Variants of a nanobody designed against a Nudix hydrolase domain-containing protein

The target is a Nudix hydrolase domain-containing protein: MRWRTGRQKPTAGRRPRQAARTVVLSPEGEVFLFRSDNSEIGVHWSAPGGGLEPGESPIEGALRELHEETGWTDLRPGPLLCTWEHDFTWHGTPVRQHEHIFLTHGPRREPGDVAAVHRVDGILGWRWWTSAELAAPDVAPLWPPNLADLLAAVRAAAPDPIEPVQLGYVPNRAPSEGA

The starting nanobody, numbered sequentially along its chain, is: QVQLVESGGGLVQAGGSLRLSCAASGLPVLFSSPAWFRRAPGKEREFVAAITGFNGNTYYADSVKGRFTISRDHAKNTVSLQMNSLRPEDTAVYYCAANSHNNLEFPDDEDEYKYWGQGTRVTVSA

Modelled complex:
Amino acid sequence: MRWRTGRQKPTAGRRPRQAARTVVLSPEGEVFLFRSDNSEIGVHWSAPGGGLEPGESPIEGALRELHEETGWTDLRPGPLLCTWEHDFTWHGTPVRQHEHIFLTHGPRREPGDVAAVHRVDGILGWRWWTSAELAAPDVAPLWPPNLADLLAAVRAAAPDPIEPVQLGYVPNRAPSEGA
Amino acid sequence: QVQLVESGGGLVQAGGSLRLSCAASGLPVLFSSPAWFRRAPGKEREFVAAITGFNGNTYYADSVKGRFTISRDHAKNTVSLQMNSLRPEDTAVYYCAANSHNNLEFPDDEDEYKYWGQGTRVTVSA
Repeated sequence: MRWRTGRQKPTAGRRPRQAARTVVLSPEGEVFLFRSDNSEIGVHWSAPGGGLEPGESPIEGALRELHEETGWTDLRPGPLLCTWEHDFTWHGTPVRQHEHIFLTHGPRREPGDVAAVHRVDGILGWRWWTSAELAAPDVAPLWPPNLADLLAAVRAAAPDPIEPVQLGYVPNRAPSEGA
Repeated sequence: QVQLVESGGGLVQAGGSLRLSCAASGLPVLFSSPAWFRRAPGKEREFVAAITGFNGNTYYADSVKGRFTISRDHAKNTVSLQMNSLRPEDTAVYYCAANSHNNLEFPDDEDEYKYWGQGTRVTVSA
């Protein structure tokens, strides 16, 4: 007996793009996220990260982006937490972005002098999010949308690592009226 | 390291019920694709049930459909198989299986699953 499950959403008209990010957790379990506003999907919050440069591995790209976007040169990406794919428009180009998201721990603090990088990357702001805020029913769009459940699994397994999870394609939420 | 440990097997009379449980460690079952397979004496291992994807879509072998229910519990990180209206032909060693992929194309194919438990025996007497 053989079934086919649902297929991944077709990629028609989307250029592949590789990206990497680092989720930084404070000692109290808060997560550091940037606020951005995308022409296709609207306001969203994501960990430090971005597209890979030619020849970069995901962990190398995550390291570079972490340092560039936060100024925290004492931190390095830790273990892989998950992979996922999603669609949006990047600088006028529709892309399907495959993301590697790494996990690390660091003190609760402000980014350094990175305003110029934030302007180039379209980063509008930042904050530390508590686990309760991430899990709120009316939470702002997150990358990935299920970040709260992923971090809950990390907490439940601590200090042991979890197996990295391949989330597959996860659609972004439609732009909300109350961004 | 991922481990899957089945429990809840035993001896039951035909027509009875039994609930199997699979405790997972190192793998969050909410984001994985767990399944149950079984091996009857003298037979090849066969698919029983699977639950995949964020929506929790379920799949059942024809021989158990309507009698067995697969479920998962994120808080306990467990997968369960509720078995009702048991028949002597349900006698088998039952195996929990999983993969770290949130969805699988062929949930009834044992080659799709990377992690396996040691099995728990179910005996259904006439």

Every structure and binding outcome here is predicted by computer rather than measured.

The first mutant is G26Y+L30I, in the binder's CDR1 loop. Gly26 shares a backbone hydrogen bond with target Glu163, and Leu30 rests against target Asp149. With both mutations, the binder is predicted to bind more readily. Tyr26 keeps the backbone bond, reaches target Ala157 and Asp160, and hydrogen-bonds to the latter. Ile30 stays on Asp149, while binder Glu105 loses its salt bridge to target Arg4. The ring's added reach may explain the gain, though either mutation could contribute. This mutant becomes the reference, the design on which further mutants are built and judged.

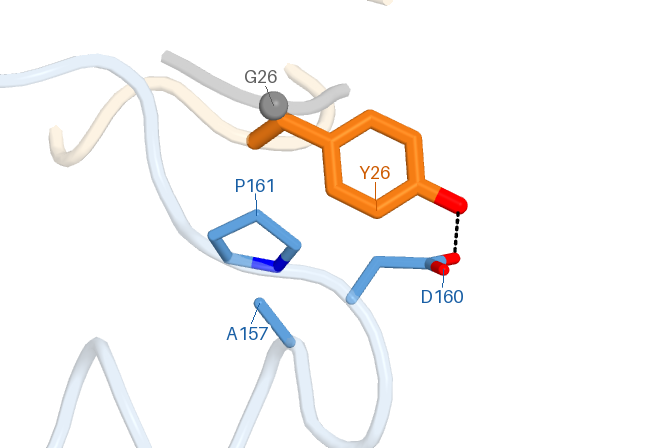
G26Y near target Ala157, Asp160 and Pro161, with the old side chain gray, the new one orange and target residues blue. Dashes in these pictures mark polar contacts in a single prediction; the text counts only contacts that most of the models share.

S100T+F106W alters CDR3, where Ser100 pairs with the backbone of target Gln166 and Phe106 touches target Trp3. Its predicted affinity comes out behind the reference. Thr100 adds contact with target Glu163, Trp106 spans target Arg2 to Arg4, and the Glu105 salt bridge returns, but binder Leu27 leaves Glu163. More contact need not mean a better fit, and neither mutation is kept.

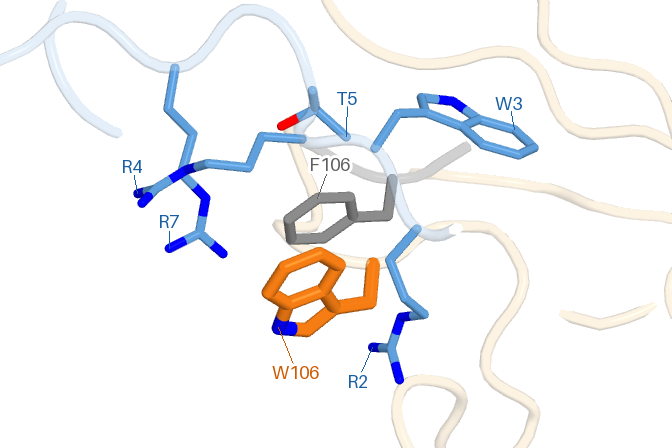
F106W beside target Arg2, Trp3 and Arg4.

N102A trims a CDR3 residue that bonds to the backbone of target Gln166 and lies against target Leu167. If the binder takes it on, its engagement is expected to be enhanced. Ala102 makes the same contacts, so they do not explain the gain, though a methyl group may suit the greasy leucine better than a polar amide does. N102A joins the reference.

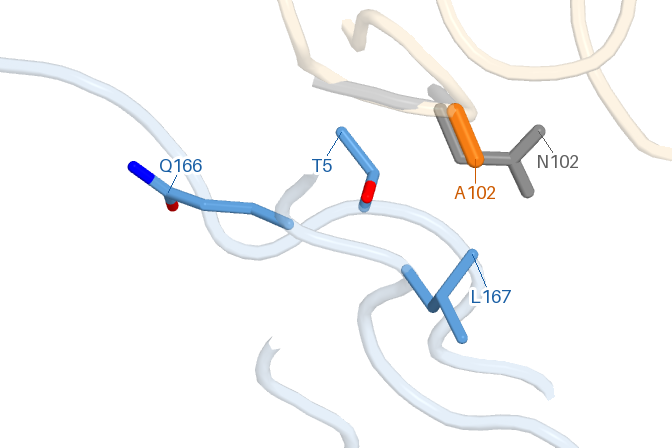
N102A with target Thr5, Gln166 and Leu167.

E112Y replaces a CDR3 glutamate that only grazes target Arg2. In the computational screen, it is predicted to weaken binding greatly. No reliable placement emerges for the mutant, so there are no new contacts to read. The negative charge may matter near Arg2, or the glutamate may support the loop's shape. Glu112 stays.

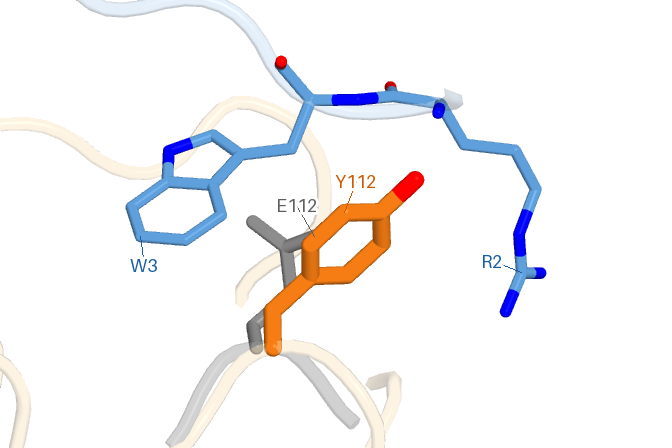
E112Y near target Arg2 and Trp3.

Y26K+N103Y changes the binder tyrosine lying on target Ala157 and Asp160, along with a CDR3 asparagine that has no consistent partner. The modelled binder now binds far less readily, and its position on the target is uncertain. Lysine might seem a match for Asp160, but losing the ring or adding bulk at 103 could outweigh any attraction. Both mutations are dropped.

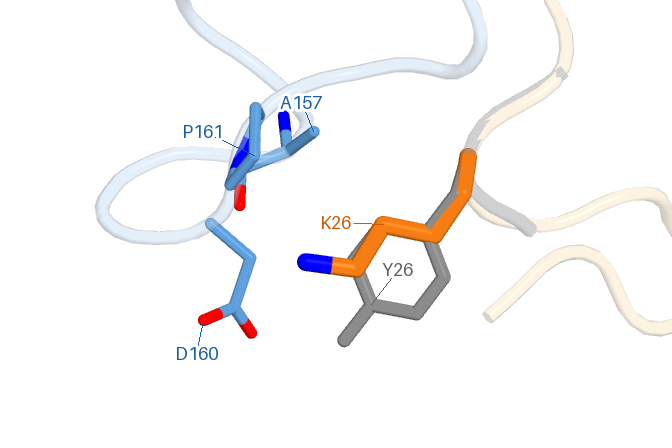
Y26K laid onto the earlier design's pose, by target Ala157, Asp160 and Pro161.

Y26T+I30L replaces the same tyrosine and restores leucine where binder Ile30 now just brushes target Asp149. Set against the reference, its computed affinity falls behind. Leu30 settles on Asp149, but Thr26 retains only the backbone bond to target Glu163. Threonine is probably too short to cover the ring's patch, although the mutations are not tested apart. The reference stands.

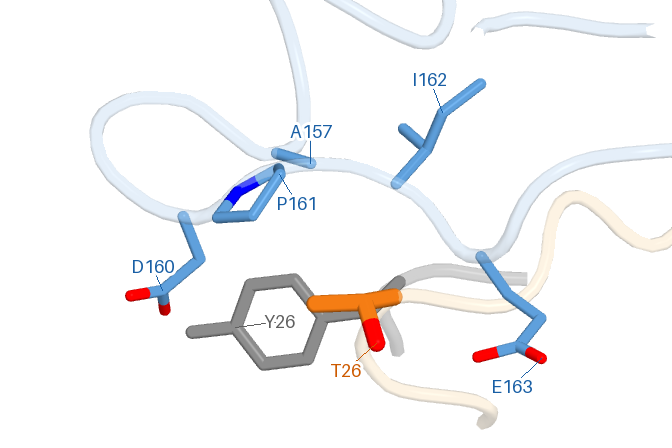
Y26T with target Ala157, Asp160 and Glu163.

In F54L+Y115F, the old CDR2 phenylalanine touches target Asn146, Leu167 and Val170, and the old CDR3 tyrosine leans on target Glu163 and hydrogen-bonds to it. With this pair, engagement is expected to improve. Leu54 touches only Val170, and Phe115 stays against Glu163 without the bond. Elsewhere, binder Tyr59 meets target Thr5, and binder Ser100 gains a hydrogen bond to the backbone of target Pro164. The smaller side chains may let the binder seat better overall. Both are carried forward.

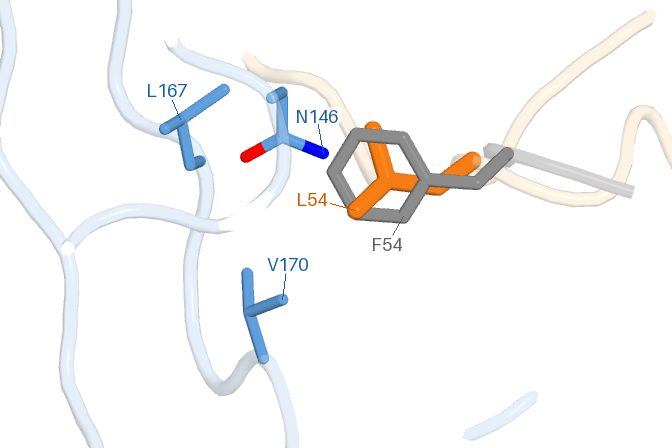
F54L beside target Asn146, Leu167 and Val170.

A102Q lengthens the binder alanine that sits against target Leu167 and pairs with the backbone of target Gln166. The screen predicts much weaker binding. Gln102 keeps both contacts, leaving no visible cause. Still, alanine has now outranked both asparagine and glutamine in single mutants, which suggests that this spot prefers something small and nonpolar. Ala102 remains.

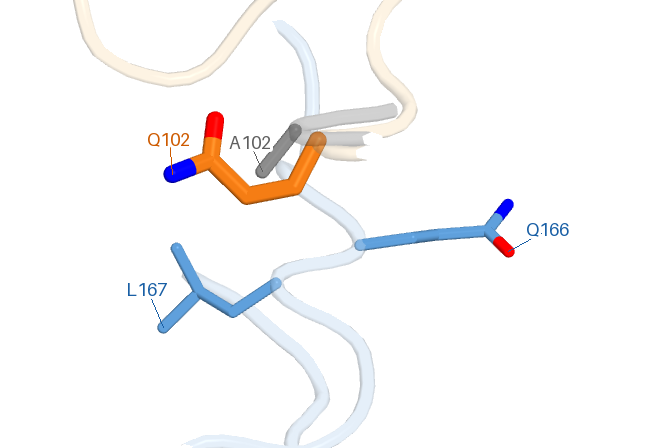
A102Q with target Gln166 and Leu167.

L27V+S100R changes binder Leu27, which touches target Glu163, and binder Ser100, which bonds to the backbones of target Pro164 and Gln166. So altered, the binder is predicted to bind far less readily, and no dependable complex is found. Arginine may be too large for the serine's place, though shortening Leu27 could also hurt. Neither is adopted.

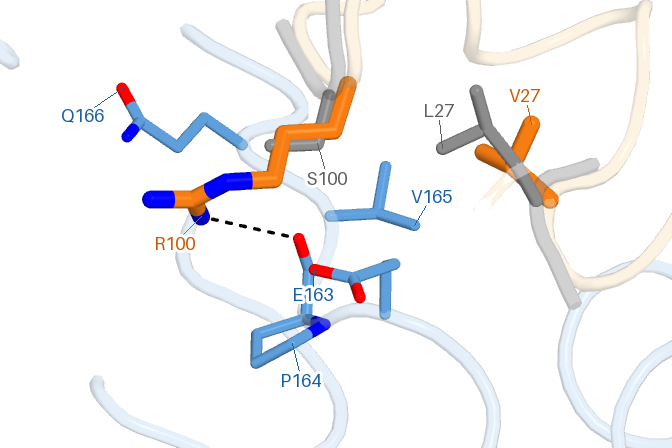
L27V+S100R along target Glu163 to Gln166.

N103P+D109E lies within CDR3. In the current reference, Asn103 hydrogen-bonds to the backbone of target Leu167, and Asp109 nestles against target Arg2 in a salt bridge. The mutant's predicted affinity comes out far behind. Pro103 touches target Gly168 but loses the hydrogen bond, while Glu109 keeps the bridge without the close packing. Proline cannot donate a hydrogen bond and restricts the backbone, which may account for part of the loss. The pair is set aside.

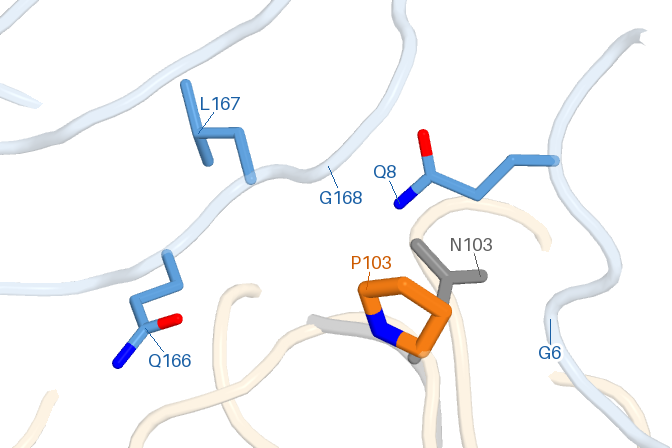
N103P near target Gln166, Leu167 and Gly168.

Y26H puts a different ring where binder Tyr26 covers target Ala157 and Asp160. If the binder takes it on, engagement is expected to be roughly preserved. His26 reproduces the tyrosine's contacts, including the hydrogen bond to Asp160, so a flat ring with a polar group seems to be what counts. The reference keeps Tyr26.

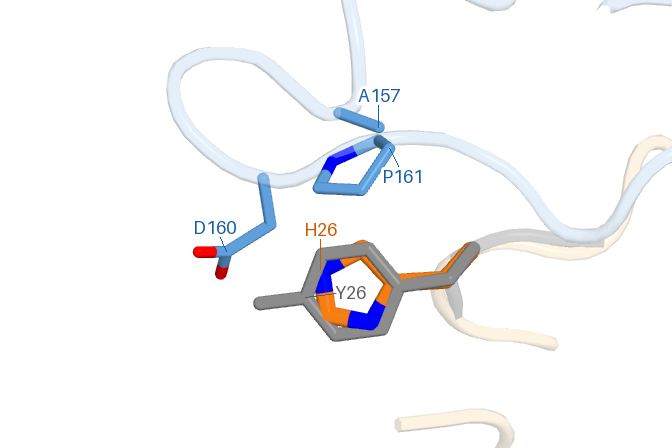
Y26H beside target Ala157, Asp160 and Pro161.

S100V+E105P replaces the binder serine bonded to target Pro164 and Gln166, and the glutamate that forms a salt bridge with target Arg4 and a backbone bond with target Thr5. Computation predicts a large loss of binding. Val100 meets target Glu163 but gives up the Pro164 bond. Pro105 merely skims Arg4, and binder Asp109 no longer sits snugly against target Arg2. Removing polar links at both sites is the likely cost, and the reference is unchanged.

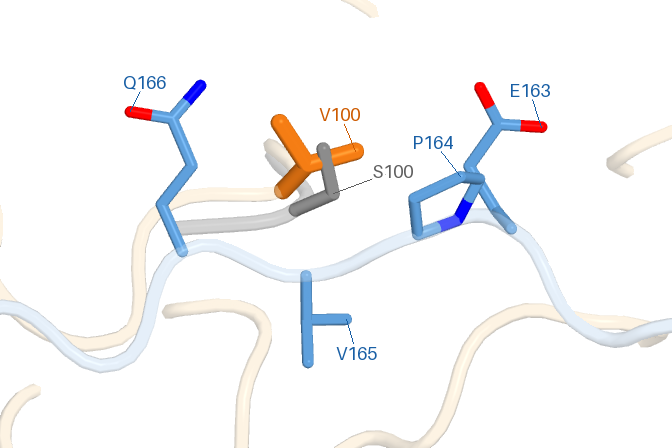
S100V along target Glu163 to Gln166.

Y26G+S100N removes the binder's ring from target Ala157 and Asp160 and swaps its Pro164-bonded serine for asparagine. The binder now binds less readily in the prediction. Gly26 holds only its backbone bond, while Asn100 keeps the serine's bonds and touches target Glu163. Farther off, binder Tyr59 leaves target Trp3 and Thr5, and binder Leu104 loses its bond to Thr5. The missing ring, a shift caused by the larger asparagine, or both could be responsible. Neither mutation is retained.

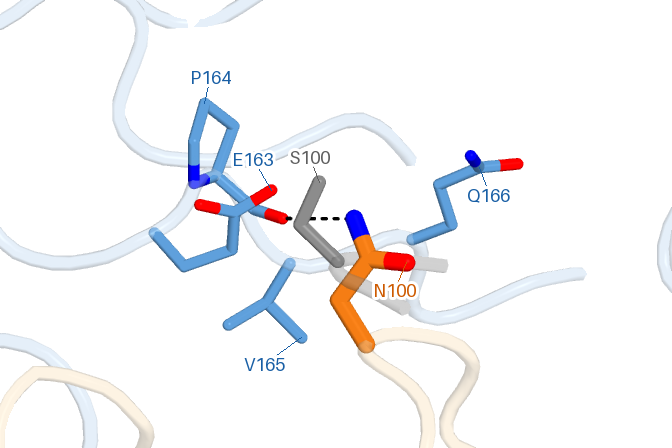
S100N with target Glu163, Pro164 and Gln166.

E105M+D108F makes two acidic CDR3 residues hydrophobic: Glu105, which holds target Arg4 and Thr5, and Asp108, which lies on target Trp3. With these mutations, engagement is expected to be impaired. Met105 only grazes target Gly6, and Phe108 finds no lasting partner. Binder Phe106 gains contact with Trp3, but Tyr59 and Leu104 again lose their holds. This arginine-rich stretch of the target seems to prefer the acidic residues, and the reference keeps them.

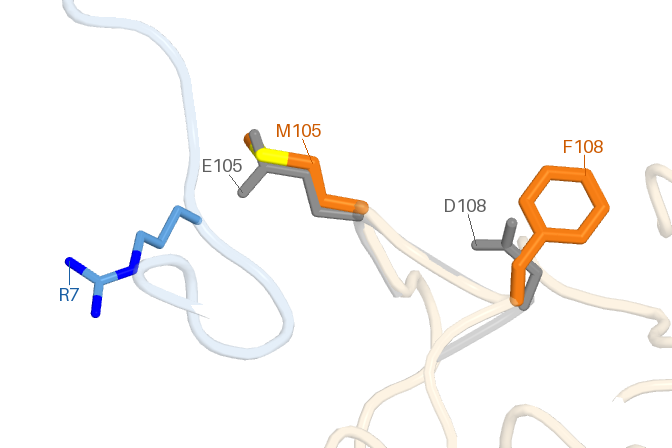
E105M+D108F near target Arg7, with the old binder laid onto the new pose.

F106W+F115R replaces the binder phenylalanines that touch target Arg2 and Glu163, respectively. In the screen, it is predicted to weaken binding sharply. Trp106 reaches target Arg4 as well as Arg2, and Arg115 forms a salt bridge with Glu163 while binder Lys114 loses its own. Arginine may simply displace its neighbor while sacrificing the ring's packing. Tryptophan at 106 has also appeared in another losing pair, so it may share the blame. Both are discarded.

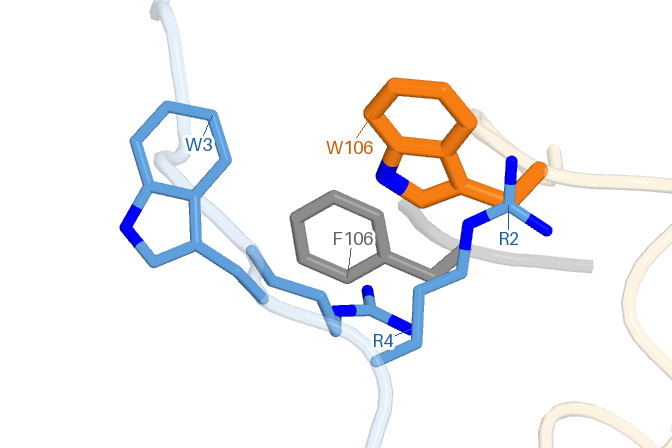
F106W with target Arg2, Trp3 and Arg4.

The best design overall carries G26Y+L30I+F54L+N102A+Y115F and is predicted to bind far better than the start: QVQLVESGGGLVQAGGSLRLSCAASYLPVIFSSPAWFRRAPGKEREFVAAITGLNGNTYYADSVKGRFTISRDHAKNTVSLQMNSLRPEDTAVYYCAANSHANLEFPDDEDEYKFWGQGTRVTVSA

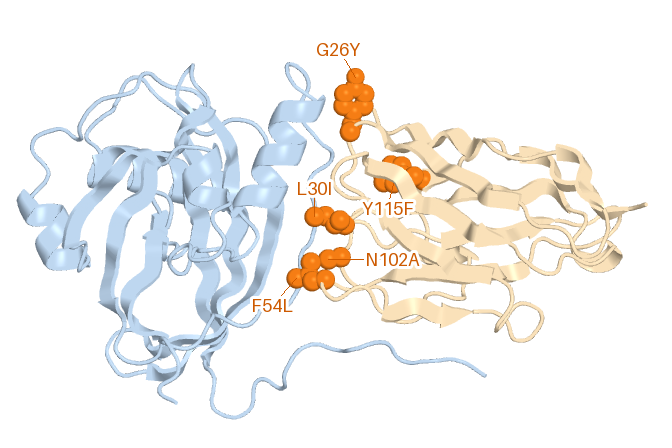
The whole final complex, with the target pale blue, the binder pale orange and side chains that differ from the start as orange spheres.

The predictions favor a binder that holds both the target's stretch from Asn146 to Val170 and its N-terminus. In CDR1, they favor a hydrogen-bonding ring at 26, tyrosine or histidine, against target Ala157 and Asp160. Binder Pro28 and Phe31, never varied here, cover a largely hydrophobic patch. CDR3 runs along target Pro164 to Leu167 and does best with a small hydroxyl-bearing serine at 100, alanine at 102 and a hydrogen-bonding asparagine at 103. Acidic residues at 105 and 109 meet target Arg4 and Arg2, and glutamate is preferred to tyrosine at 112 despite its scant contact. The nonpolar binder residues Leu54 and Phe115 are favored as a pair.

The predictions most directly disfavor amide side chains at 102 and tyrosine at 112. With less certainty, since these mutations come only in pairs, they also argue against removing the ring at 26, enlarging Ser100, placing proline at 103 or 105, making 105 and 108 hydrophobic, and using tryptophan at 106 or arginine at 115.